# Shaping a nanobody against Stachybotrys thioredoxin

The surface our nanobody covers on Stachybotrys thioredoxin combines exposed hydrophobic side chains, accessible loop backbone and an acidic edge. Every structure and binding outcome here is computed rather than measured.

Target: MTVHNIQSFQDYKDTLSAHPNVLIDFYATWCGPCKVIAPLLVQCGPYPSTSTHSNEDKFKDIYFAKVDIEEVPDLATELGIRAMPTLVLFKNGEKLEETVGPNPTTLPSFIQKAL

Starting nanobody: QVQLQESGGGLVAAGGSLRLSCAASGNISGEIKYGWYRQAPGKERELVASIENDGTTNYADSVKGRFTISRDNAKNTVYLAMASLKPEDTAVYYCAAMHKYVIRTPDGFEVAEIYWGQGTQVTVSS

The predicted pose of the binder on its target:
Amino acid sequence: MTVHNIQSFQDYKDTLSAHPNVLIDFYATWCGPCKVIAPLLVQCGPYPSTSTHSNEDKFKDIYFAKVDIEEVPDLATELGIRAMPTLVLFKNGEKLEETVGPNPTTLPSFIQKAL
Amino acid sequence: QVQLQESGGGLVAAGGSLRLSCAASGNISGEIKYGWYRQAPGKERELVASIENDGTTNYADSVKGRFTISRDNAKNTVYLAMASLKPEDTAVYYCAAMHKYVIRTPDGFEVAEIYWGQGTQVTVSS
């Protein structure tokens, strides 16, 4: 699992500075629906696929990160995150798109918007 | 659509006690978890205590044995009883509420929501 755990507001800024395409999963540990989406982000990350290798390579340029909104509440407030799970897609340090709720069928096409 | 109003902050001498209250209003039916957070000058906001709908509590190590979180579901109010206060407890204290919204099937999804109060200042003088 290579999803980066953002643990501070500064870590968030550093992450966006280091990577041109970033997906951030805003979650809480008590949030049941958040647990549905987390494994799907691992599946979308850079790992080998035994059936179709090209689909996994599609997201190799996406840096996957997560934020526990109870650990970094100032970040959630700054970004206006009120509902969870919320996925936010960044391109070149700027917010590109966001989606609320665990929707496994649209997740790959959402992430692909950064590419 | 949930409003939180904190009260009970103020100036207190070290070793003293305060009781914070947070009244919740708006769309507050259903399962709600409450939390108290604090933010000292120059520090990030941190969780102090939380209480589940069923009364299960959790505390930061720095306040265990000194602080007690409780809730009155009939009044939709959460409390933080603070005893043996230290100057290190000086901070703005924020109430938070976490609220489940909707289960939707087959294509719908449940989401969780979080709401914050505006904060109340606690100052502990030496």
């Amino acid at each position: 699992m290579t999803v980066h755990n953002i643990q501070s507001f500064q870590d968030y800024k550093d992450t966006l500075s280091a990577h041109p395409n970033v997906l951030i999963d805003f979650y809480a540990t008590w949030c049941g629906p958040c647990k549905v989406i987390a494994p799907l982000l691992v599946q979308c990350g850079p790992y080998p696929s035994t059936s179709t290798h090209s689909n996994e390579d599609k997201f190799k340029d996406i840096y996957f990160a997560k934020v526990d909104i109870e650990e970094v509440p100032d970040l959630a407030t700054e970004l206006g995150i009120r509902a969870m799970p919320t996925l936010v897609l960044f391109k070149n340090g700027e917010k590109l798109e966001e989606t609320v709720g665990p929707n496994p069928t649209t997740l790959p096409s959402f992430i692909q918007k950064a590419l | 659509q949930v409003q939180l109003q904190e009260s009970g902050g103020g100036l207190v001498a070290a070793g003293g006690s305060l009781r914070l209250s947070c009244a919740a209003s708006g769309n507050i039916s259903g399962e709600i978890k409450y939390g108290w957070y604090r933010q000292a000058p120059g520090k990030e906001r941190e969780l102090v205590a939380s209480i589940e709908n069923d009364g299960t509590t959790n505390y930061a190590d720095s306040v265990k044995g000194r602080f007690t979180i409780s809730r009155d579901n009939a009044k939709n109010t959460v409390y933080l009883a603070m005893a043996s206060l230290k100057p290190e407890d000086t901070a703005v204290y924020y109430c938070a509420a976490m609220h489940k919204y909707v289960i939707r099937t087959p294509d719908g999804f449940e989401v969780a929501e979080i709401y914050w109060g505006q904060g109340t200042q606690v100052t502990v003088s030496s």

Numbering is sequential along each chain, not by an antibody scheme. The binder's CDR3 lies along the target's Trp30 and Arg82 to Met84, while CDR1 and the framework meet the target's Glu70, Pro73 and Asp74.

Each variant is built on, and compared with, the current lead, the best design so far. Mutated residues always belong to the binder, and the partners they contact to the target.

## 1. Position 58

We begin with arginine in place of Asn58, a CDR2 residue without steady target contact. The predicted interaction keeps about the strength of the starting design, which remains the lead. Arginine finds no partner either.

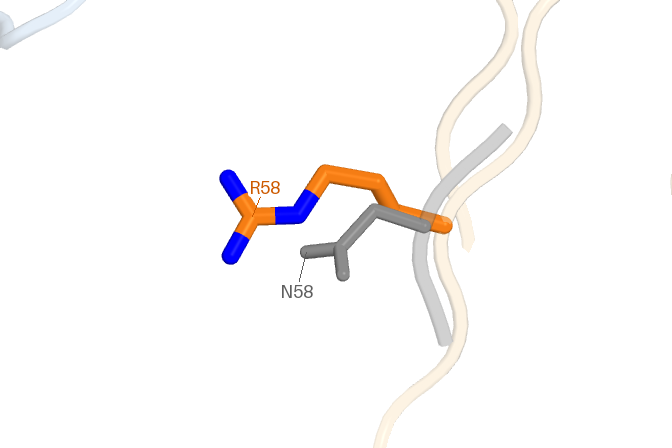
Arginine (orange) in place of Asn58 (gray), with no target residue, blue in these close-ups, near enough to draw. Only one of the repeated predictions is pictured each time, with dashes for its possible hydrogen bonds; the text goes by what most predictions agree on, which may be fewer bonds.

## 2. Position 109

The binder takes arginine in place of CDR3's Phe109, which rests on Pro102 and Asn103. No net effect on binding is predicted, so the lead stays. Arginine touches Gly101 and hydrogen-bonds to Thr99 and Val100's backbone, apparently an even exchange for the aromatic packing.

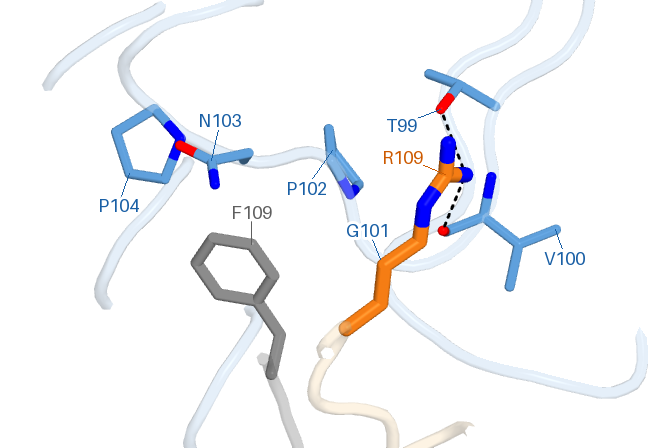
Arginine in place of Phe109, beside target residues Thr99 to Pro104.

## 3. Positions 110 and 112

Tryptophan goes in place of both Glu110, which grazes Pro33 and Pro102, and Ala112, which touches Trp30 and Cys31 and shares a backbone hydrogen bond with Met84. With these installed, we expect a far inferior binder. No reliable pose emerges; two large rings may overcrowd this stretch of CDR3.

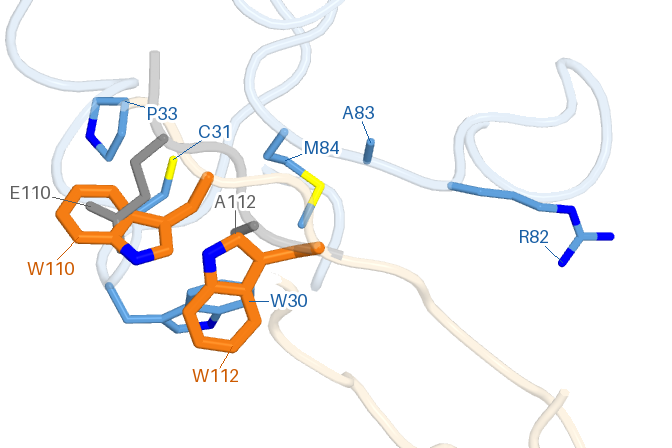
Tryptophans at 110 and 112, with target Trp30, Cys31, Pro33 and Arg82 to Met84.

## 4. Positions 110 and 112

The same residues change differently: aspartate in place of Glu110 and valine in place of Ala112. The computed verdict is a gain, and both mutations carry forward. Aspartate settles against Pro33, while valine keeps alanine's contacts and adds packing on Met84. Modest hydrophobic growth plausibly fills the space, though either mutation could be responsible.

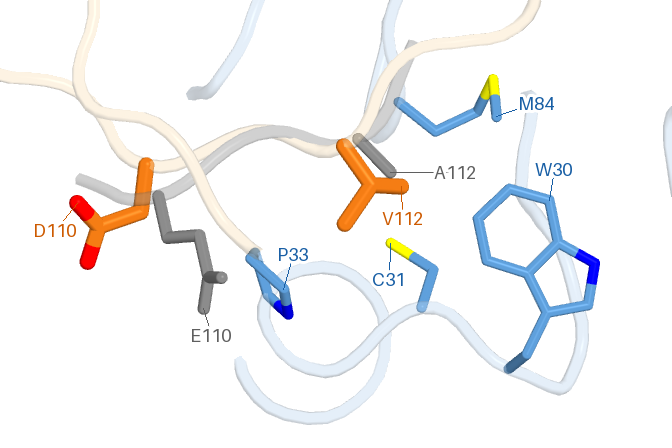
Aspartate at 110 and valine at 112, with target Trp30, Cys31, Pro33 and Met84.

## 5. Positions 99, 100 and 109

We put glutamine in place of His99, tyrosine in place of Lys100 and tryptophan in place of Phe109. Histidine brushes Trp30, lysine packs against it, and phenylalanine now lies on Gly101. This variant is predicted to bind far less avidly than the current lead. Its placement is uncertain, leaving no contacts to explain why.

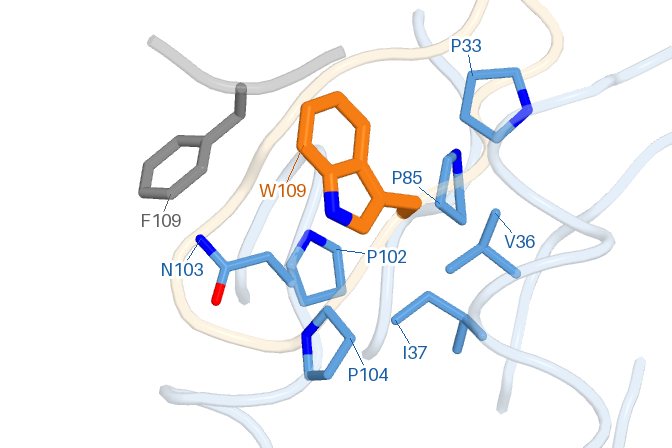
Tryptophan at 109, overlaid on the earlier pose, near target Pro33, Pro85 and Pro102.

## 6. Positions 33, 102 and 114

Arginine goes in place of CDR1's Lys33, salt-bridged to Glu70; leucine in place of Val102, which touches Pro33; and methionine in place of Ile114, which packs on Arg82 and Met84. The variant underperforms the lead in prediction. Arginine keeps the bridge and adds Trp30, but leucine leaves Pro33. Methionine retains a backbone bond to Arg82 while shifting its packing to Ile69. The lost packing may outweigh the additions.

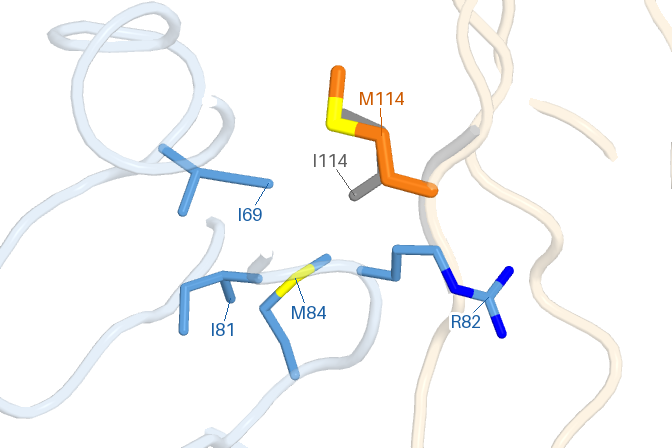
Methionine in place of Ile114, with target Ile69, Ile81, Arg82 and Met84.

## 7. Positions 99 and 100

Next come asparagine in place of His99 and arginine in place of Lys100, both old residues bordering Trp30. The modelled interaction loses much strength against the lead. Arginine still meets Trp30 and asparagine has no steady contact, changes too small to explain the drop.

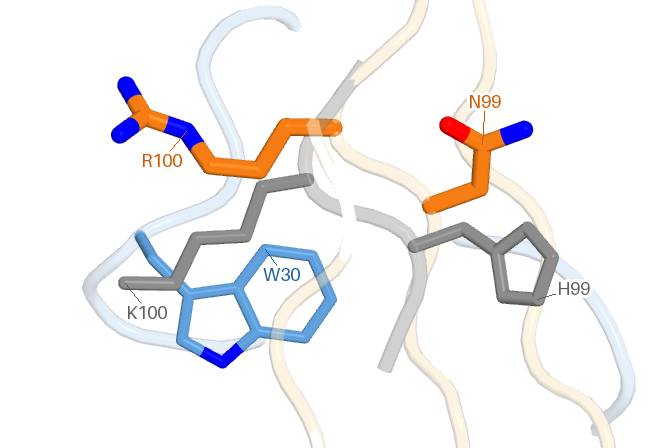
Asparagine at 99 and arginine at 100, with target Trp30.

## 8. Positions 100, 110 and 111

The binder takes isoleucine in place of Lys100 (on Trp30), alanine in place of Asp110 (on Pro33) and glycine in place of Val111 (on Ala83, Met84 and Val100). Severe impairment of binding is predicted. The pose shifts: isoleucine keeps Trp30 and alanine's backbone bonds to Met84, but glycine only skims Arg82 and Ala83. Removing valine's side chain probably costs a hydrophobic anchor.

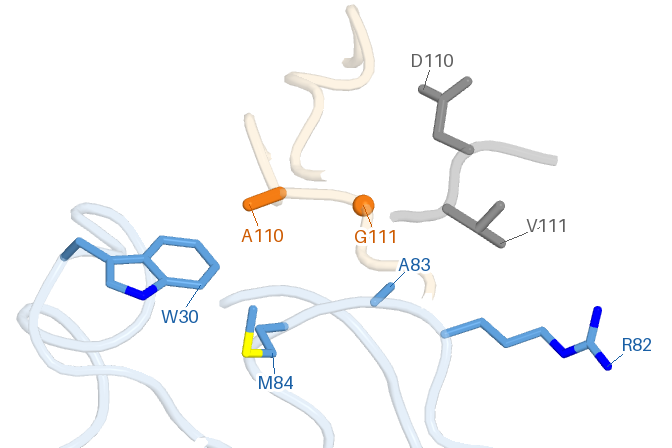
Alanine at 110 and glycine at 111, with the old binder overlaid on the new pose, near target Trp30 and Arg82 to Met84.

## 9. Positions 33, 110 and 113

We install isoleucine in place of Lys33 (paired with Glu70), glutamate in place of Asp110 (on Pro33) and glutamine in place of Glu113 (grazing Trp30, Arg82 and Ala83). The expected result is a much poorer binder, with no dependable pose. Isoleucine cannot form the salt bridge, one plausible cause.

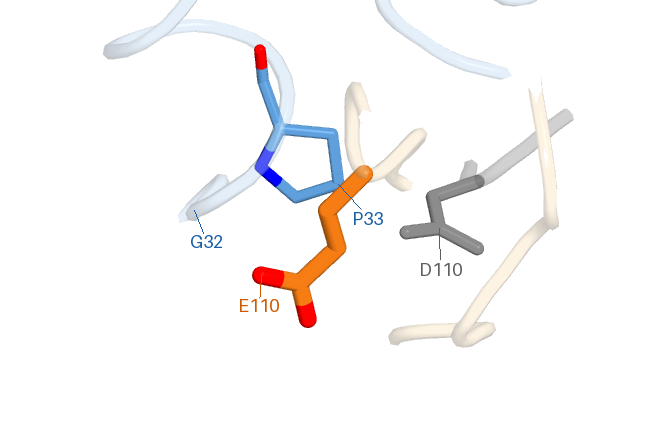
Glutamate at 110, overlaid on the earlier pose, beside target Gly32 and Pro33.

## 10. Positions 98, 106 and 109

Consider tyrosine in place of Met98 (on Trp30 and Glu70), serine in place of Pro106 (no steady contact) and glycine in place of Phe109 (on Gly101). The computed verdict is a gain, and all three enter the lead. Tyrosine spans Trp30, Ile69 and Met84, serine stays free, and glycine forms a backbone hydrogen bond with Gly101. The binder's Tyr37 also bonds to Glu70. Broader hydrophobic cover and backbone pairing may both help.

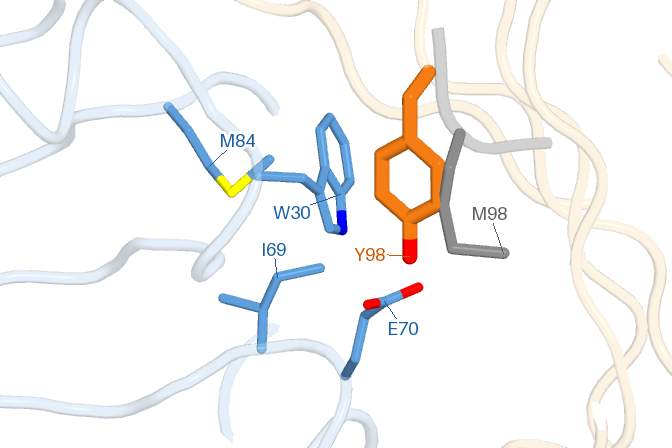
Tyrosine in place of Met98, with target Trp30, Ile69, Glu70 and Met84.

## 11. Positions 33, 104 and 107

Glutamine goes in place of Lys33 (on Trp30 and Glu70), lysine in place of Arg104 (no steady contact) and arginine in place of Asp107 (backbone-bonded to Asn103). Predicted binding is far less avid than the lead's. Glutamine keeps Trp30 without the salt bridge, lysine finds no partner, and arginine merely brushes Pro102 and Thr105. The missing polar links are likely contributors.

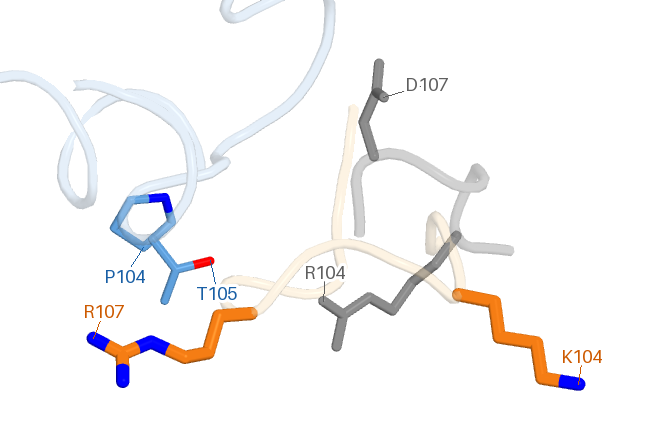
Lysine at 104 and arginine at 107, with the old binder overlaid on the new pose, near target Pro104 and Thr105.

## 12. Positions 108, 110 and 114

Here we have asparagine in place of Gly108 (grazing Gly101 and Asn103), and leucine in place of both Asp110 (on Pro33) and Ile114 (along Arg82 to Met84). The modelled variant greatly underperforms the lead. Positions 108 and 110 change little in their contacts, but Leu114 loses its packing and its backbone bond to Arg82. Leucine branches farther out than isoleucine, so shape may matter here.

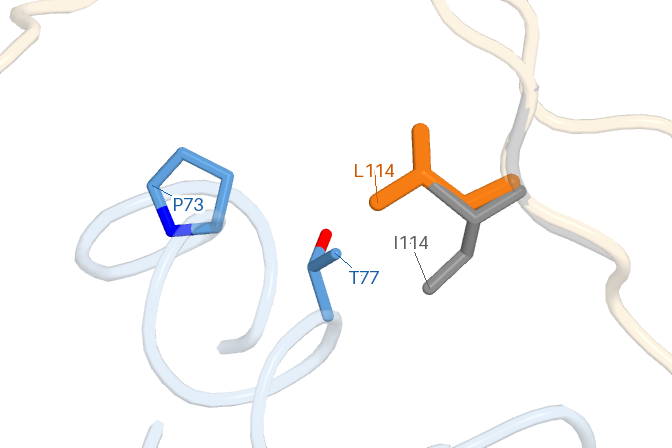
Leucine at 114, with the old binder overlaid on the new pose, near target Pro73 and Thr77.

## 13. Position 33

This variant carries only arginine in place of Lys33, which touches Trp30 and pairs with Glu70. The predicted interaction gains strength, making this the current lead. The partners are unchanged, but arginine's broad, flat guanidinium may engage ring and carboxylate better. Variant 6 therefore probably suffered from its other mutations.

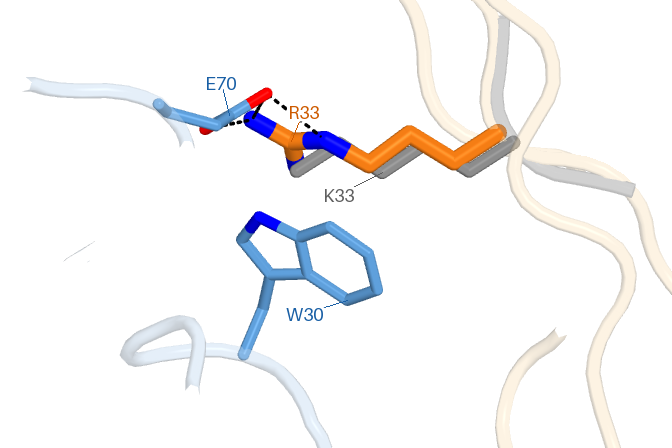
Arginine in place of Lys33, with target Trp30 and Glu70.

## 14. Positions 98, 100 and 111

The binder takes tryptophan in place of Tyr98 (on Trp30, Ile69 and Met84), isoleucine in place of Lys100 (now without steady contact) and leucine in place of Val111 (on Ala83, Met84 and Val100). A large impairment is predicted. Isoleucine stays free, tryptophan meets Trp30 and Glu70, and leucine meets Val100 and Gly101. Both enlarged residues leave Met84, suggesting a poorer fit.

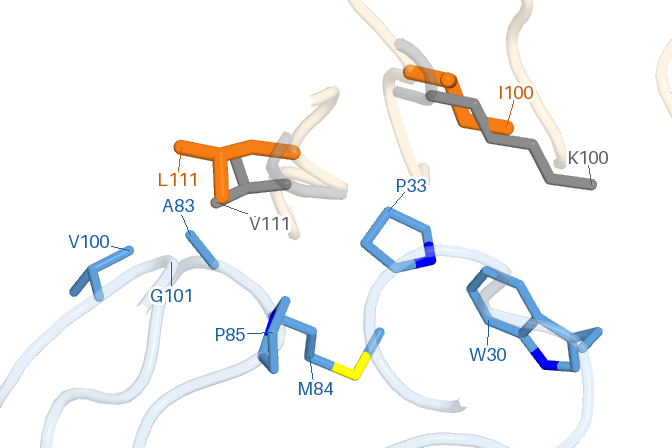
Isoleucine at 100 and leucine at 111, with target Trp30, Ala83, Met84, Val100 and Gly101.

## 15. Positions 102, 113 and 114

We install serine in place of Val102 (now without steady contact), lysine in place of Glu113 (grazing Arg82 and Ala83) and phenylalanine in place of Ile114 (along Ile81 to Met84). We expect a far inferior binder. Phenylalanine keeps isoleucine's contacts and adds Ile69, yet the binder's Tyr98 loses Met84. The ring may crowd its neighbor, and lysine may be repelled by Arg82.

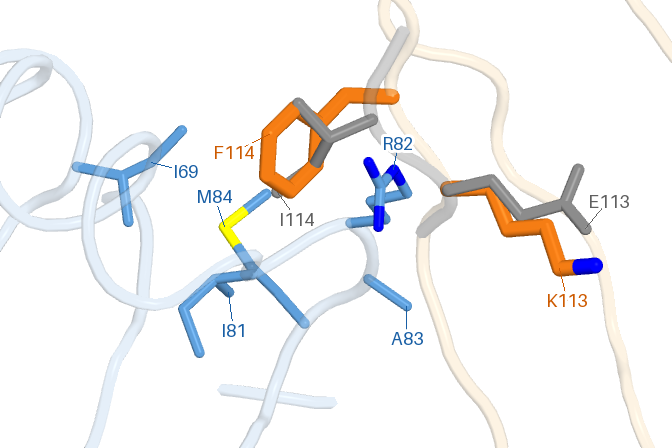
Lysine at 113 and phenylalanine at 114, with target Ile69 and Ile81 to Met84.

## 16. Positions 56, 110 and 114

Phenylalanine in place of Ile114 now accompanies serine in place of Thr56 (CDR2, no steady contact) and proline in place of Asp110 (on Pro33). The computed verdict is a heavy loss. Proline keeps Pro33 and phenylalanine adds Ala76, but the binder's Tyr98 again leaves Met84, consistent with crowding.

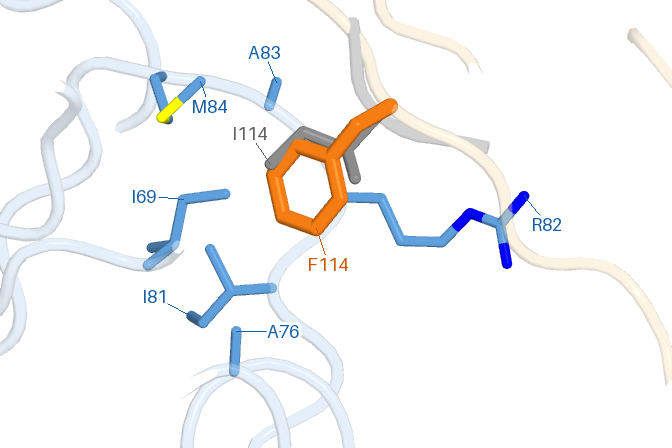
Phenylalanine at 114, with target Ile69, Ala76 and Ile81 to Met84.

## 17. Positions 30 and 114

Phenylalanine in place of Ile114 is paired with serine in place of Gly30, a CDR1 residue lacking steady contact. The variant is expected to bind much less avidly than the lead. Serine stays clear of the target. Phenylalanine reaches Ile69, which the binder's Tyr98 loses, and the binder's Arg33 leaves Trp30. Although never tested alone, phenylalanine is the common suspect in these losses.

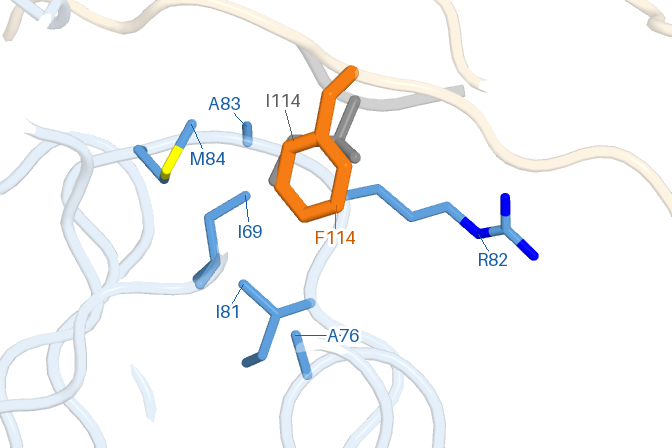
Phenylalanine at 114, with target Ile69, Ala76 and Ile81 to Met84.

## 18. Positions 33, 110 and 113

Methionine goes in place of Arg33 (on Trp30 and Glu70), asparagine in place of Asp110 (on Pro33) and tyrosine in place of Glu113 (grazing Arg82 and Ala83). The variant falls far below the lead in predicted binding. Trp30 and Pro33 stay covered and tyrosine packs on Ala83, but the salt bridge disappears, as does the backbone bond from the binder's Gly109 to Gly101. Packing alone seems a poor substitute.

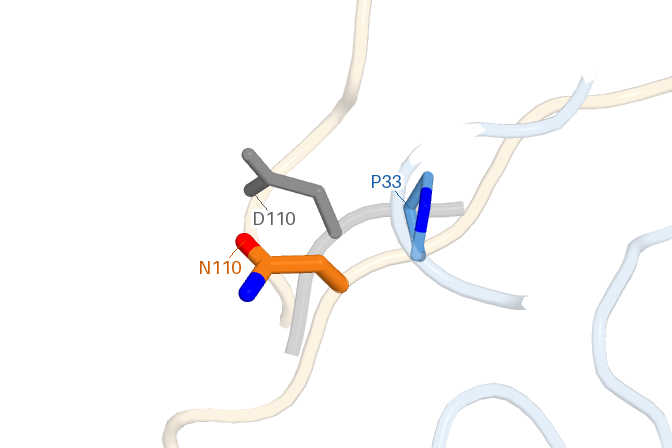
Asparagine in place of Asp110, beside target Pro33.

## What this target wants

The best design is variant 13, carrying Arg33, Tyr98, Ser106, Gly109, Asp110 and Val112. Its modelled interface is confident, and its predicted binding far exceeds the starting nanobody's.

Final nanobody: QVQLQESGGGLVAAGGSLRLSCAASGNISGEIRYGWYRQAPGKERELVASIENDGTTNYADSVKGRFTISRDNAKNTVYLAMASLKPEDTAVYYCAAYHKYVIRTSDGGDVVEIYWGQGTQVTVSS

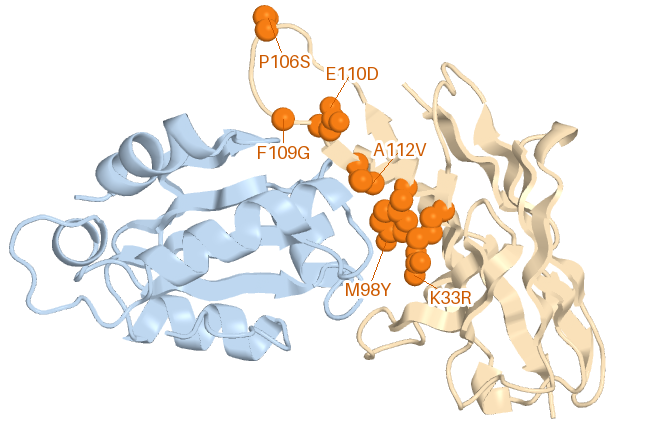
The final complex, target pale blue and binder pale orange, with side chains that differ from the start as orange spheres.

The predictions favor closely fitted hydrophobic residues around the target's Trp30 and Met84: Tyr98 and the beta-branched Val111, Val112 and Ile114 on the binder. Backbone hydrogen bonds from binder positions 109, 112 and 114 hold CDR3 against the target's Gly101, Met84 and Arg82, while the binder's Asp110 rests on Pro33.

At the acidic edge, they favor a positive charge at binder position 33 facing the target's Glu70, with arginine preferred to lysine in the only mutation that improves the lead by itself. In the framework, Tyr37 bonds to the target's Glu70, Arg45 pairs with Asp74, and Trp116 covers Pro73.

The predictions argue against neutral residues at binder position 33, tryptophans at 110 and 112, changes at 99 and 100, and replacement of Val111 or Ile114. These warnings all come from combined mutations, so blame for any single one remains an inference.